Variants of a minibinder against a small ubiquitin-like protein

Sequence of the target, a eukaryotic small ubiquitin-like protein: MENTKEEPGVNGEAPVKDEHINLKVKNQGGGEVFFKIKRSTPLKKLMEAYCQRQGLNYASCRFLFDGVRVKEDATPNQLGMENEDVLDCALMQTGGSF

Sequence of the starting minibinder: SEEEELEELEEFLDRQLQQYMEFQIERFGTVTEEKLNALLDMLYDLYPDDDEQRVLRRVRRRFFARWRRWRRQ

In silico complex, binder last:
């Protein structure tokens, strides 16, 4: 249990309150799915759960926050996400590829 | 408070599973245990803390009771 450490030596002494926030994932068809996750949760886990729920192949999707592709290891904290923020999910588009 | 936050998480998860079941039934006419378990596995990964895991176990138990009743009609 003592291994639940924050990043060592980075944040000084103030504990970061790690509360859940609501994030919305929107697809190109306007469908919305909400997830309530902690700000420290790697977004990869959210993106994989979204794909599982929608029957999508994770490798075939790209996720955008404010128009910028989200890296797998990013967290809401690192991206400055706030409650009710939106991730856009788009299929990787090659047009002529099946 | 932390208790209120976990209660809100529980309500959220319960609603998510119910909405997923309804979506599957509306779209495919049924929802299989396999589909439910696949989503639950991802939710367990998404909420790894001990208190979150306890909430998920409680939600899962209630949800599967509802699903079994629906299947028997």
């Amino acid at each position: 249990m003592e291994n639940t450490k924050e990043e060592p030596g980075v944040n000084g002494e103030a504990p970061v309150k790690d509360e859940h926030i609501n994030l919305k994932v929107k697809n190109q068809g306007g469908g919305e799915v909400f997830f309530k996750i902690k700000r420290s949760t790697p977004l990869k886990k959210l993106m994989e759960a979204y794909c599982q729920r929608q029957g999508l192949n994770y490798a075939s999707c790209r996720f955008l926050f404010d128009g910028v592709r989200v890296k797998e290891d990013a967290t809401p904290n690192q991206l400055g996400m706030e409650n009710e923020d939106v991730l856009d999910c788009a299929l990787m588009q090659t047009g002529g590829s099946f | 408070s932390e208790e209120e936050e976990l209660e809100e998480l529980e309500e959220f998860l319960d609603r998510q599973l119910q909405q997923y079941m309804e979506f599957q039934i509306e779209r495919f006419g049924t929802v299989t245990e396999e589909k439910l378990n696949a989503l639950l596995d991802m939710l367990y990964d998404l909420y790894p803390d001990d208190d979150e895991q306890r909430v998920l176990r409680r939600v899962r138990r209630r949800f599967f009771a509802r699903w079994r009743r629906w299947r028997r009609q």

All structures and binding changes described here were predicted by computation rather than measured.

Round 1. Leu46Ser replaced a leucine in binder helix 2 that sat against target Phe35, Ile37, Lys45 and Leu46. Following this mutation, the target was predicted to be bound far worse than by the starting design, which was retained. The variant could not be placed reliably on the target. Serine was probably too small and polar for this largely hydrophobic site between the target's strand and helix.

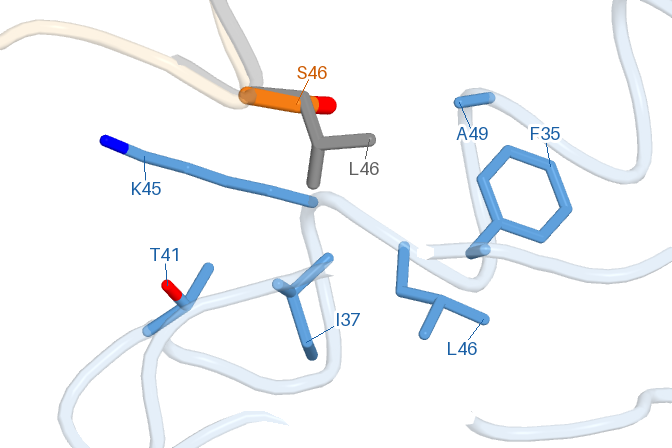
Leu46Ser laid onto the earlier pose, with the old side chain in gray, the new one in orange and target residues, including Phe35, Ile37, Lys45 and Leu46, in blue. Throughout, dashed lines are the polar contacts of just the one model drawn; the discussion ignores those that don't recur across predictions.

Round 2. Leu46Asp put a carboxylate in place of the same binder leucine, whose partners included target Lys45. Owing to this change, the modelled complex weakened greatly, and leucine was kept. No dependable binding arrangement emerged. Any attraction to the lysine was presumably outweighed by the loss of nonpolar packing, as with serine, and by the cost of burying a charge.

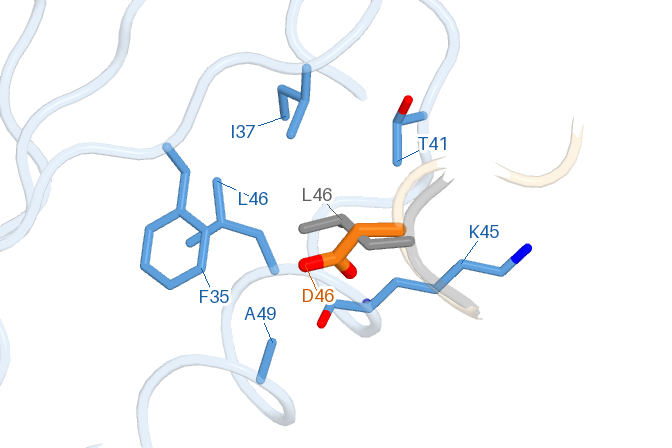
Leu46Asp laid onto the earlier pose, among target Phe35, Ile37, Lys45 and Leu46.

Round 3. Tyr47Leu altered a binder loop residue that touched target His20, Lys36 and Ile37 and hydrogen-bonded to the Lys36 backbone. The mutation pushed predicted binding sharply downward and was dropped. The variant's position on the target was uncertain. Leucine has neither a ring nor a hydroxyl, which suggested that hydrophobicity alone could not replace tyrosine's shape and hydrogen bonding.

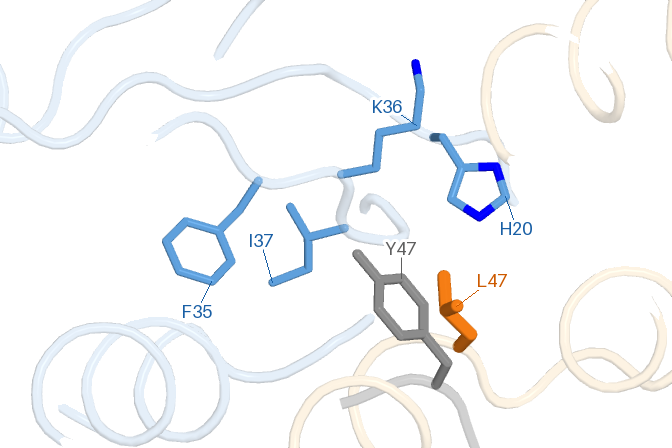
Tyr47Leu with target His20, Phe35, Lys36 and Ile37.

Round 4. Asp50Ile changed a residue in binder helix 3 that had no persistent target contact. Taken alone, the variant was expected to bind about as tightly as the starting design, which stayed in place. Isoleucine found no partner either. Elsewhere, binder Asp45 gained a salt bridge to target Lys45, while target His20 lost its hydrogen bonds to binder Glu5 and its contact with binder Tyr47. These shifts may have offset one another.

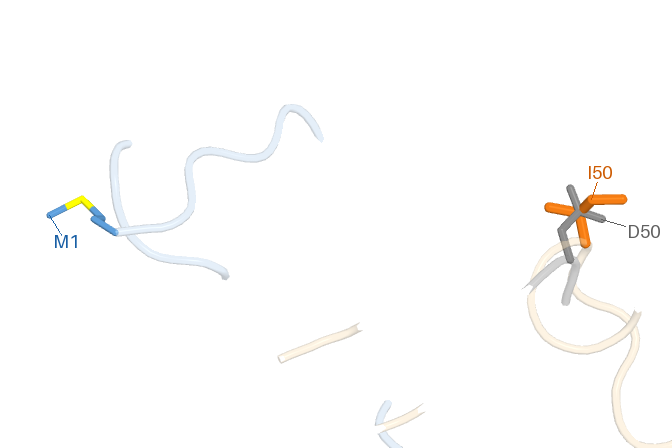
Asp50Ile with target Met1.

Round 5. Glu52Met replaced a glutamate in binder helix 3 that lay against target His20 and hydrogen-bonded to it. Following the mutation, the target was predicted to be bound worse than by the best design so far, so glutamate remained. The new interface was too uncertain to describe. Methionine has a similar length but is a poor hydrogen-bond partner, which probably explained the decline.

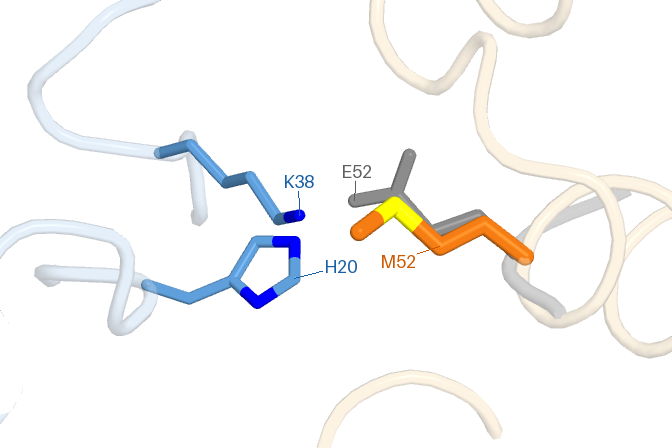
Glu52Met with target His20 and Lys38.

Round 6. Leu9His altered a residue in binder helix 1 that rested on target Lys36. Owing to this mutation, the complex was computed to weaken, and the change was set aside. The variant had no well-defined placement. The stem of a lysine side chain is nonpolar, and leucine may have covered it better than a polar imidazole ring could.

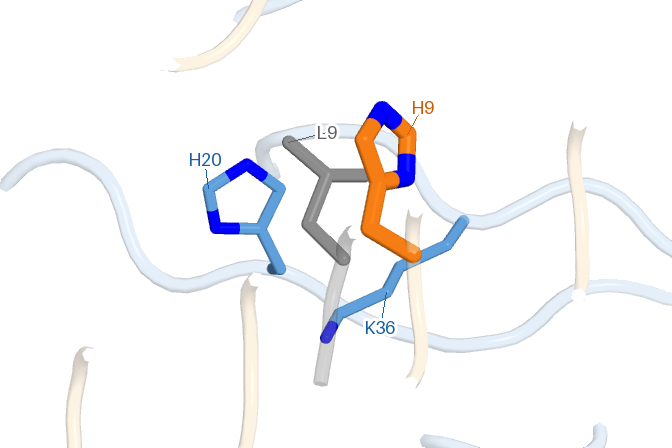
Leu9His with target His20 and Lys36.

Round 7. Asp49Pro removed a binder loop carboxylate that formed a salt bridge with target Lys38. In essence, the mutation moved predicted binding neither up nor down, and it was not adopted. Proline only grazed Lys38, but binder Glu52 took over the salt bridge, possibly compensating. Contacts of binder Leu9 with target Lys36 and of binder Leu46 with target Ile37 also lapsed.

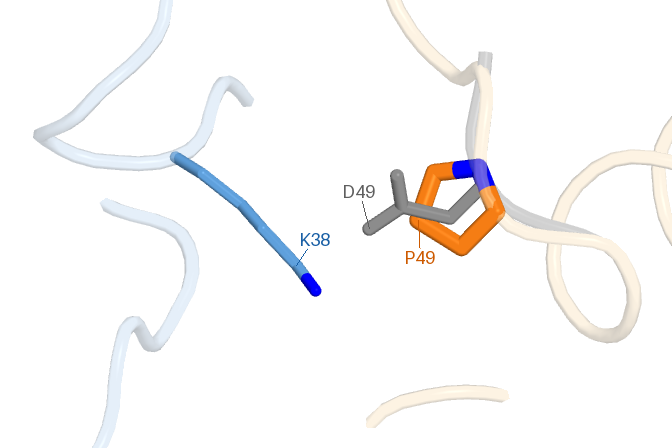
Asp49Pro with target Lys38.

Round 8. Met42Val shortened a side chain in binder helix 2 that lay across Glu48, Ala49 and Gln52 of the target. With this change alone, the variant was predicted to bind more tightly and became the best design so far. Valine kept the contacts with Ala49 and Gln52 but not Glu48, and binder Tyr47 no longer touched target His20. A compact, less flexible side chain may have fitted against the target helix with a smaller loss of freedom.

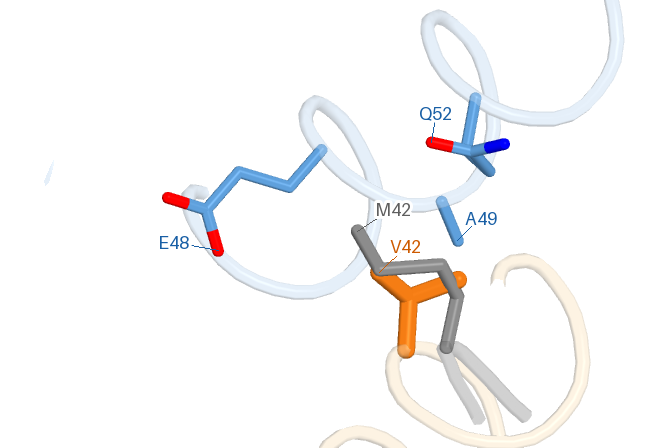
Met42Val with target Glu48, Ala49 and Gln52.

Round 9. Phe12Arg, made in the Val42 design, replaced a ring in binder helix 1 that lay on target strand residues Phe34, Phe35 and Lys36. Following the mutation, the target was expected to be bound far worse, and phenylalanine was retained. No trustworthy model of the complex resulted. Arginine probably sacrificed aromatic packing while bringing a positive charge close to Lys36.

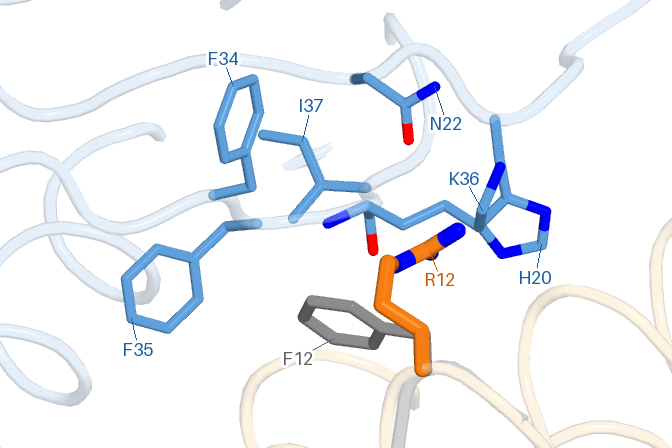
Phe12Arg laid onto the earlier pose, with target residues including Phe34, Phe35 and Lys36.

Round 10. Glu5Lys reversed the charge of a residue in binder helix 1 that hydrogen-bonded to the backbone and side chain of target His20 while touching the similarly charged target Glu19. Owing to the reversal, the predicted complex weakened greatly, and glutamate was kept. The binder adopted a different pose, in which the lysine made no lasting target contact. The hydrogen bonds apparently mattered more than any repulsion from Glu19, and a lysine side chain cannot serve as their acceptor.

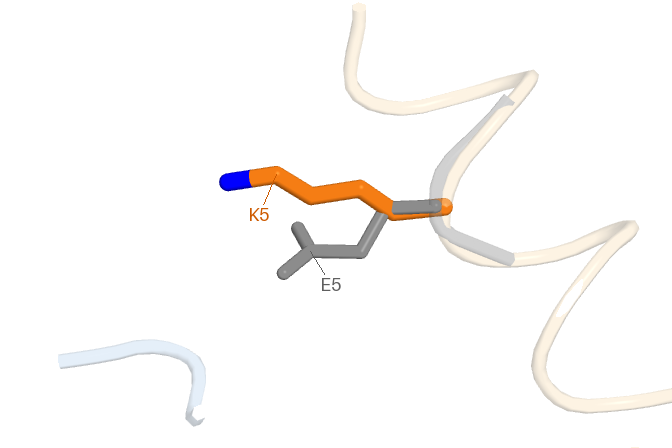
Glu5Lys, with the old binder laid onto the new pose and no target residue near enough to draw.

Round 11. Gln19Tyr changed a residue in binder helix 1 that hydrogen-bonded to target Arg53. Overall, the mutation left computed binding about where it was and was not carried forward. Tyrosine leaned on Arg53, binder Tyr20 gained a hydrogen bond to target Gln52, and binder Phe23 reached target Gly55. Meanwhile, binder Leu9 and Tyr47 lost contact with target Lys36 and Ile37, respectively, and binder Gln16 lost its hydrogen bond to the target Phe34 backbone. Gains around the helix may have balanced losses along the strand.

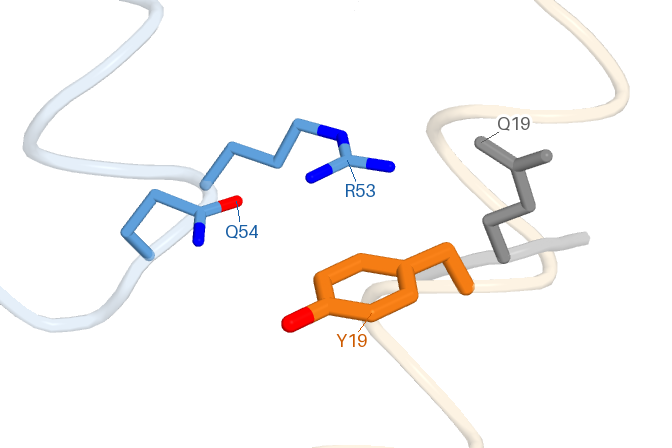
Gln19Tyr with target Arg53 and Gln54.

Round 12. Phe23Glu replaced a ring in binder helix 1 that touched target Gln54. The resulting variant was expected to bind more tightly than the best design so far, and Glu23 was carried forward with Val42. The glutamate formed a salt bridge with target Arg53, which gave up its hydrogen bond to binder Gln19. A complementary charge probably suited this polar end of the target helix better than an aromatic ring did.

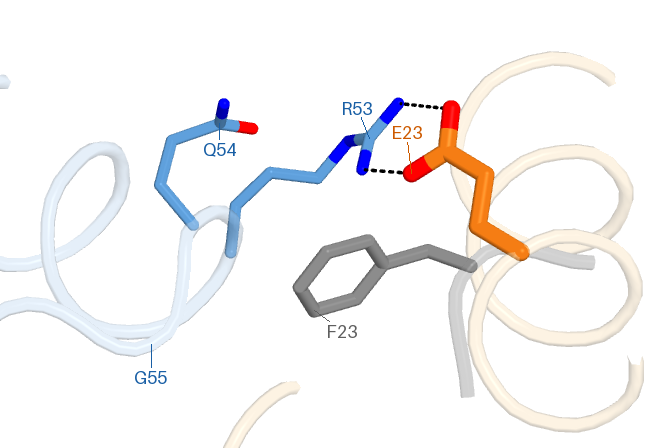
Phe23Glu with target Arg53, Gln54 and Gly55.

Round 13. Asp50Glu lengthened an acidic binder side chain that had no regular partner on the target. Following this mutation, the target was predicted to be bound about as well as before, and aspartate stayed. Glutamate did not engage the target either. Together with Asp50Ile, this suggested that the position contributed little to recognition.

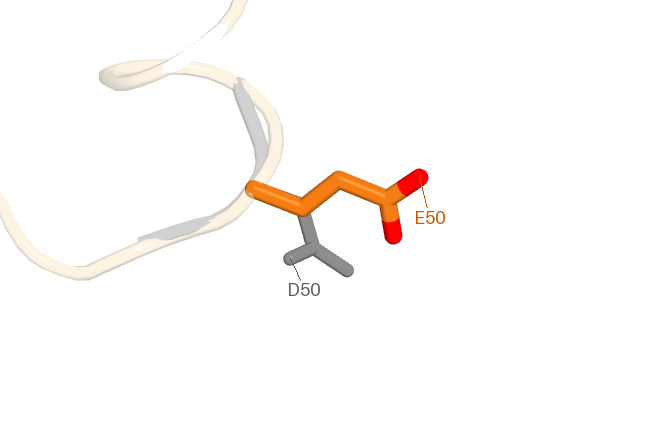
Asp50Glu, with no target residue close enough to be shown.

Round 14. Glu11Arg reversed a charge in binder helix 1 at a position without sustained target contact. With this change, the modelled complex stayed about as strong as before, and the mutation was not kept. Arginine likewise found no partner, which probably explained why a charge reversal was tolerated here but not at binder Glu5.

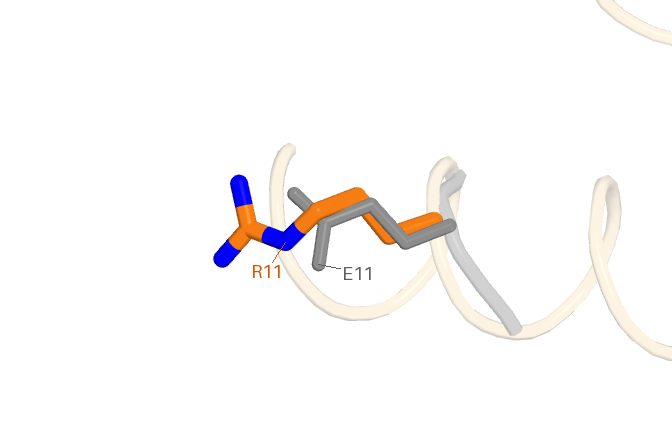
Glu11Arg, with no target residue within drawing range.

Round 15. Phe63Leu reduced the size of a hydrophobic residue in binder helix 3 that made no consistent contact with the target. The mutation pushed predicted binding upward and joined Val42 and Glu23 in the best design so far. Leucine also stayed off the interface, and binder Gln16 lost its hydrogen bond to the target Phe34 backbone. The contacts did not explain the gain, although altered packing within the binder was one possibility.

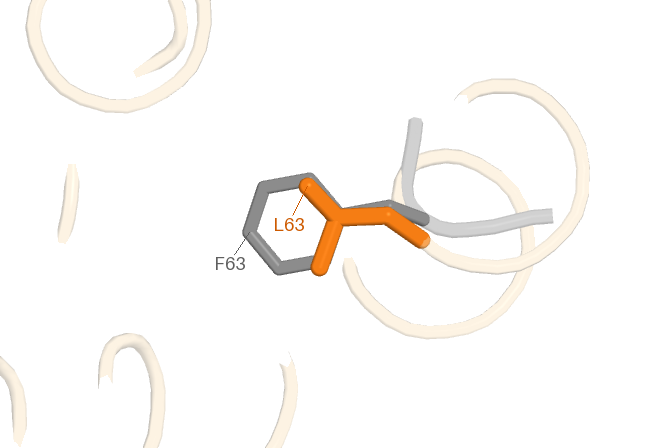
Phe63Leu, with no target residue near enough to appear.

Round 16. Pro48Asp placed a carboxylate at a binder loop position that had no stable target contact. This variant was expected to bind about as tightly as the best design so far and did not replace it. The aspartate formed a salt bridge with target Lys45. Competition from water, or the loss of proline's rigidity, may have cancelled the value of the new pair.

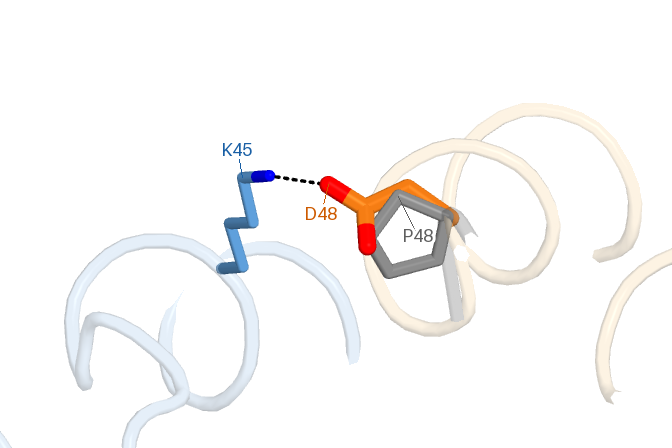
Pro48Asp with target Lys45.

Round 17. Glu52Met was tried again, now in the design carrying Glu23, Val42 and Leu63, where binder Glu52 still hydrogen-bonded to target His20. Following the mutation, the target was predicted to be bound far worse, and glutamate was retained. Methionine rested against target Lys38 instead, and binder Glu5 lost contact with target Glu19. As in round 5, the missing hydrogen bond was the likely cause.

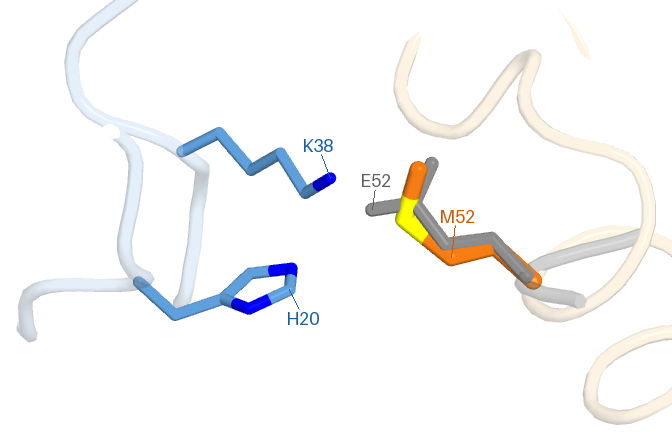
Glu52Met shown alongside target His20 and Lys38.

Round 18. Glu5Arg replaced the binder glutamate that touched target Glu19 and His20 and hydrogen-bonded to the histidine's backbone and ring. Owing to this mutation, the computed complex weakened greatly, and the variant was discarded. Its placement on the target was unresolved. As with lysine, the likely reason was that a basic side chain could not accept hydrogen bonds from His20.

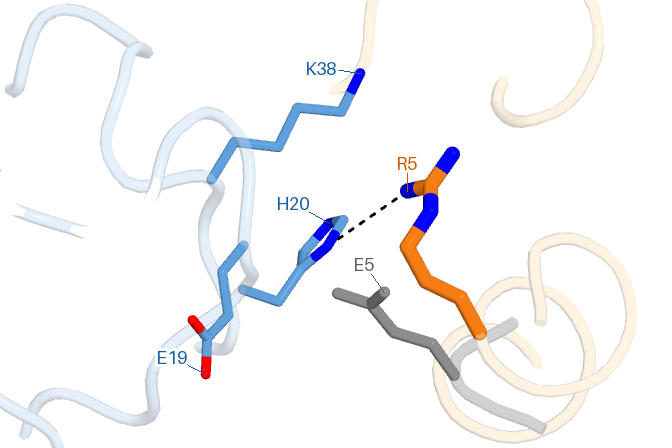
Glu5Arg with target Glu19, His20 and Lys38.

The best design overall was Phe23Glu+Met42Val+Phe63Leu. It was predicted to bind far better than the starting design, and its interface was modelled with confidence.

Final sequence: SEEEELEELEEFLDRQLQQYMEEQIERFGTVTEEKLNALLDVLYDLYPDDDEQRVLRRVRRRLFARWRRWRRQ

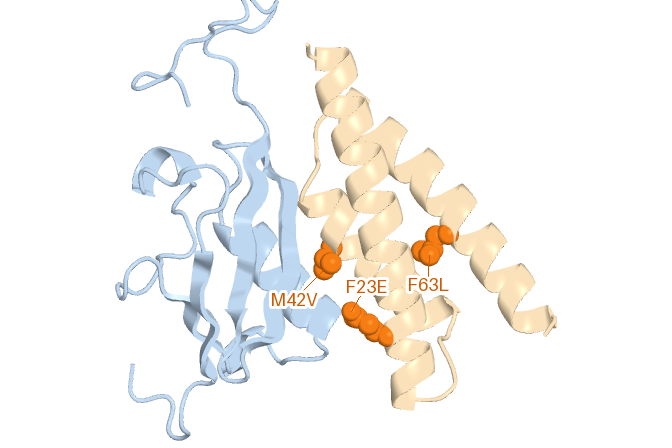
The whole final complex, with the target in pale blue, the binder in pale orange and the side chains that differ from the start as orange spheres.

The predictions favored a binder that covered the target's Phe34 to Ile37 strand and the adjoining helix with hydrophobic side chains. This meant an aromatic ring at binder position 12, leucines at 9 and 46, and a tyrosine at 47 that also hydrogen-bonded to the target Lys36 backbone. Against target Ala49 and Gln52, compact valine was preferred to methionine at binder position 42. Binder Tyr20 and Leu39 lay against target Arg53 but were never varied, so their importance remained untested.

Around this core, the predictions favored acidic side chains at particular sites: binder Glu5 and Glu52 hydrogen-bonding to target His20, and binder Glu23 pairing with target Arg53. Not every salt bridge helped, since adding one at binder position 48 changed little, and the one at 49 appeared dispensable when Glu52 took its place. Away from the interface, binder positions 11 and 50 tolerated the mutations tried, and leucine was preferred to phenylalanine at 63. The changes to avoid, according to the predictions, were polar or charged residues at binder positions 9, 12 and 46, leucine at 47, a positive charge at 5 and methionine at 52.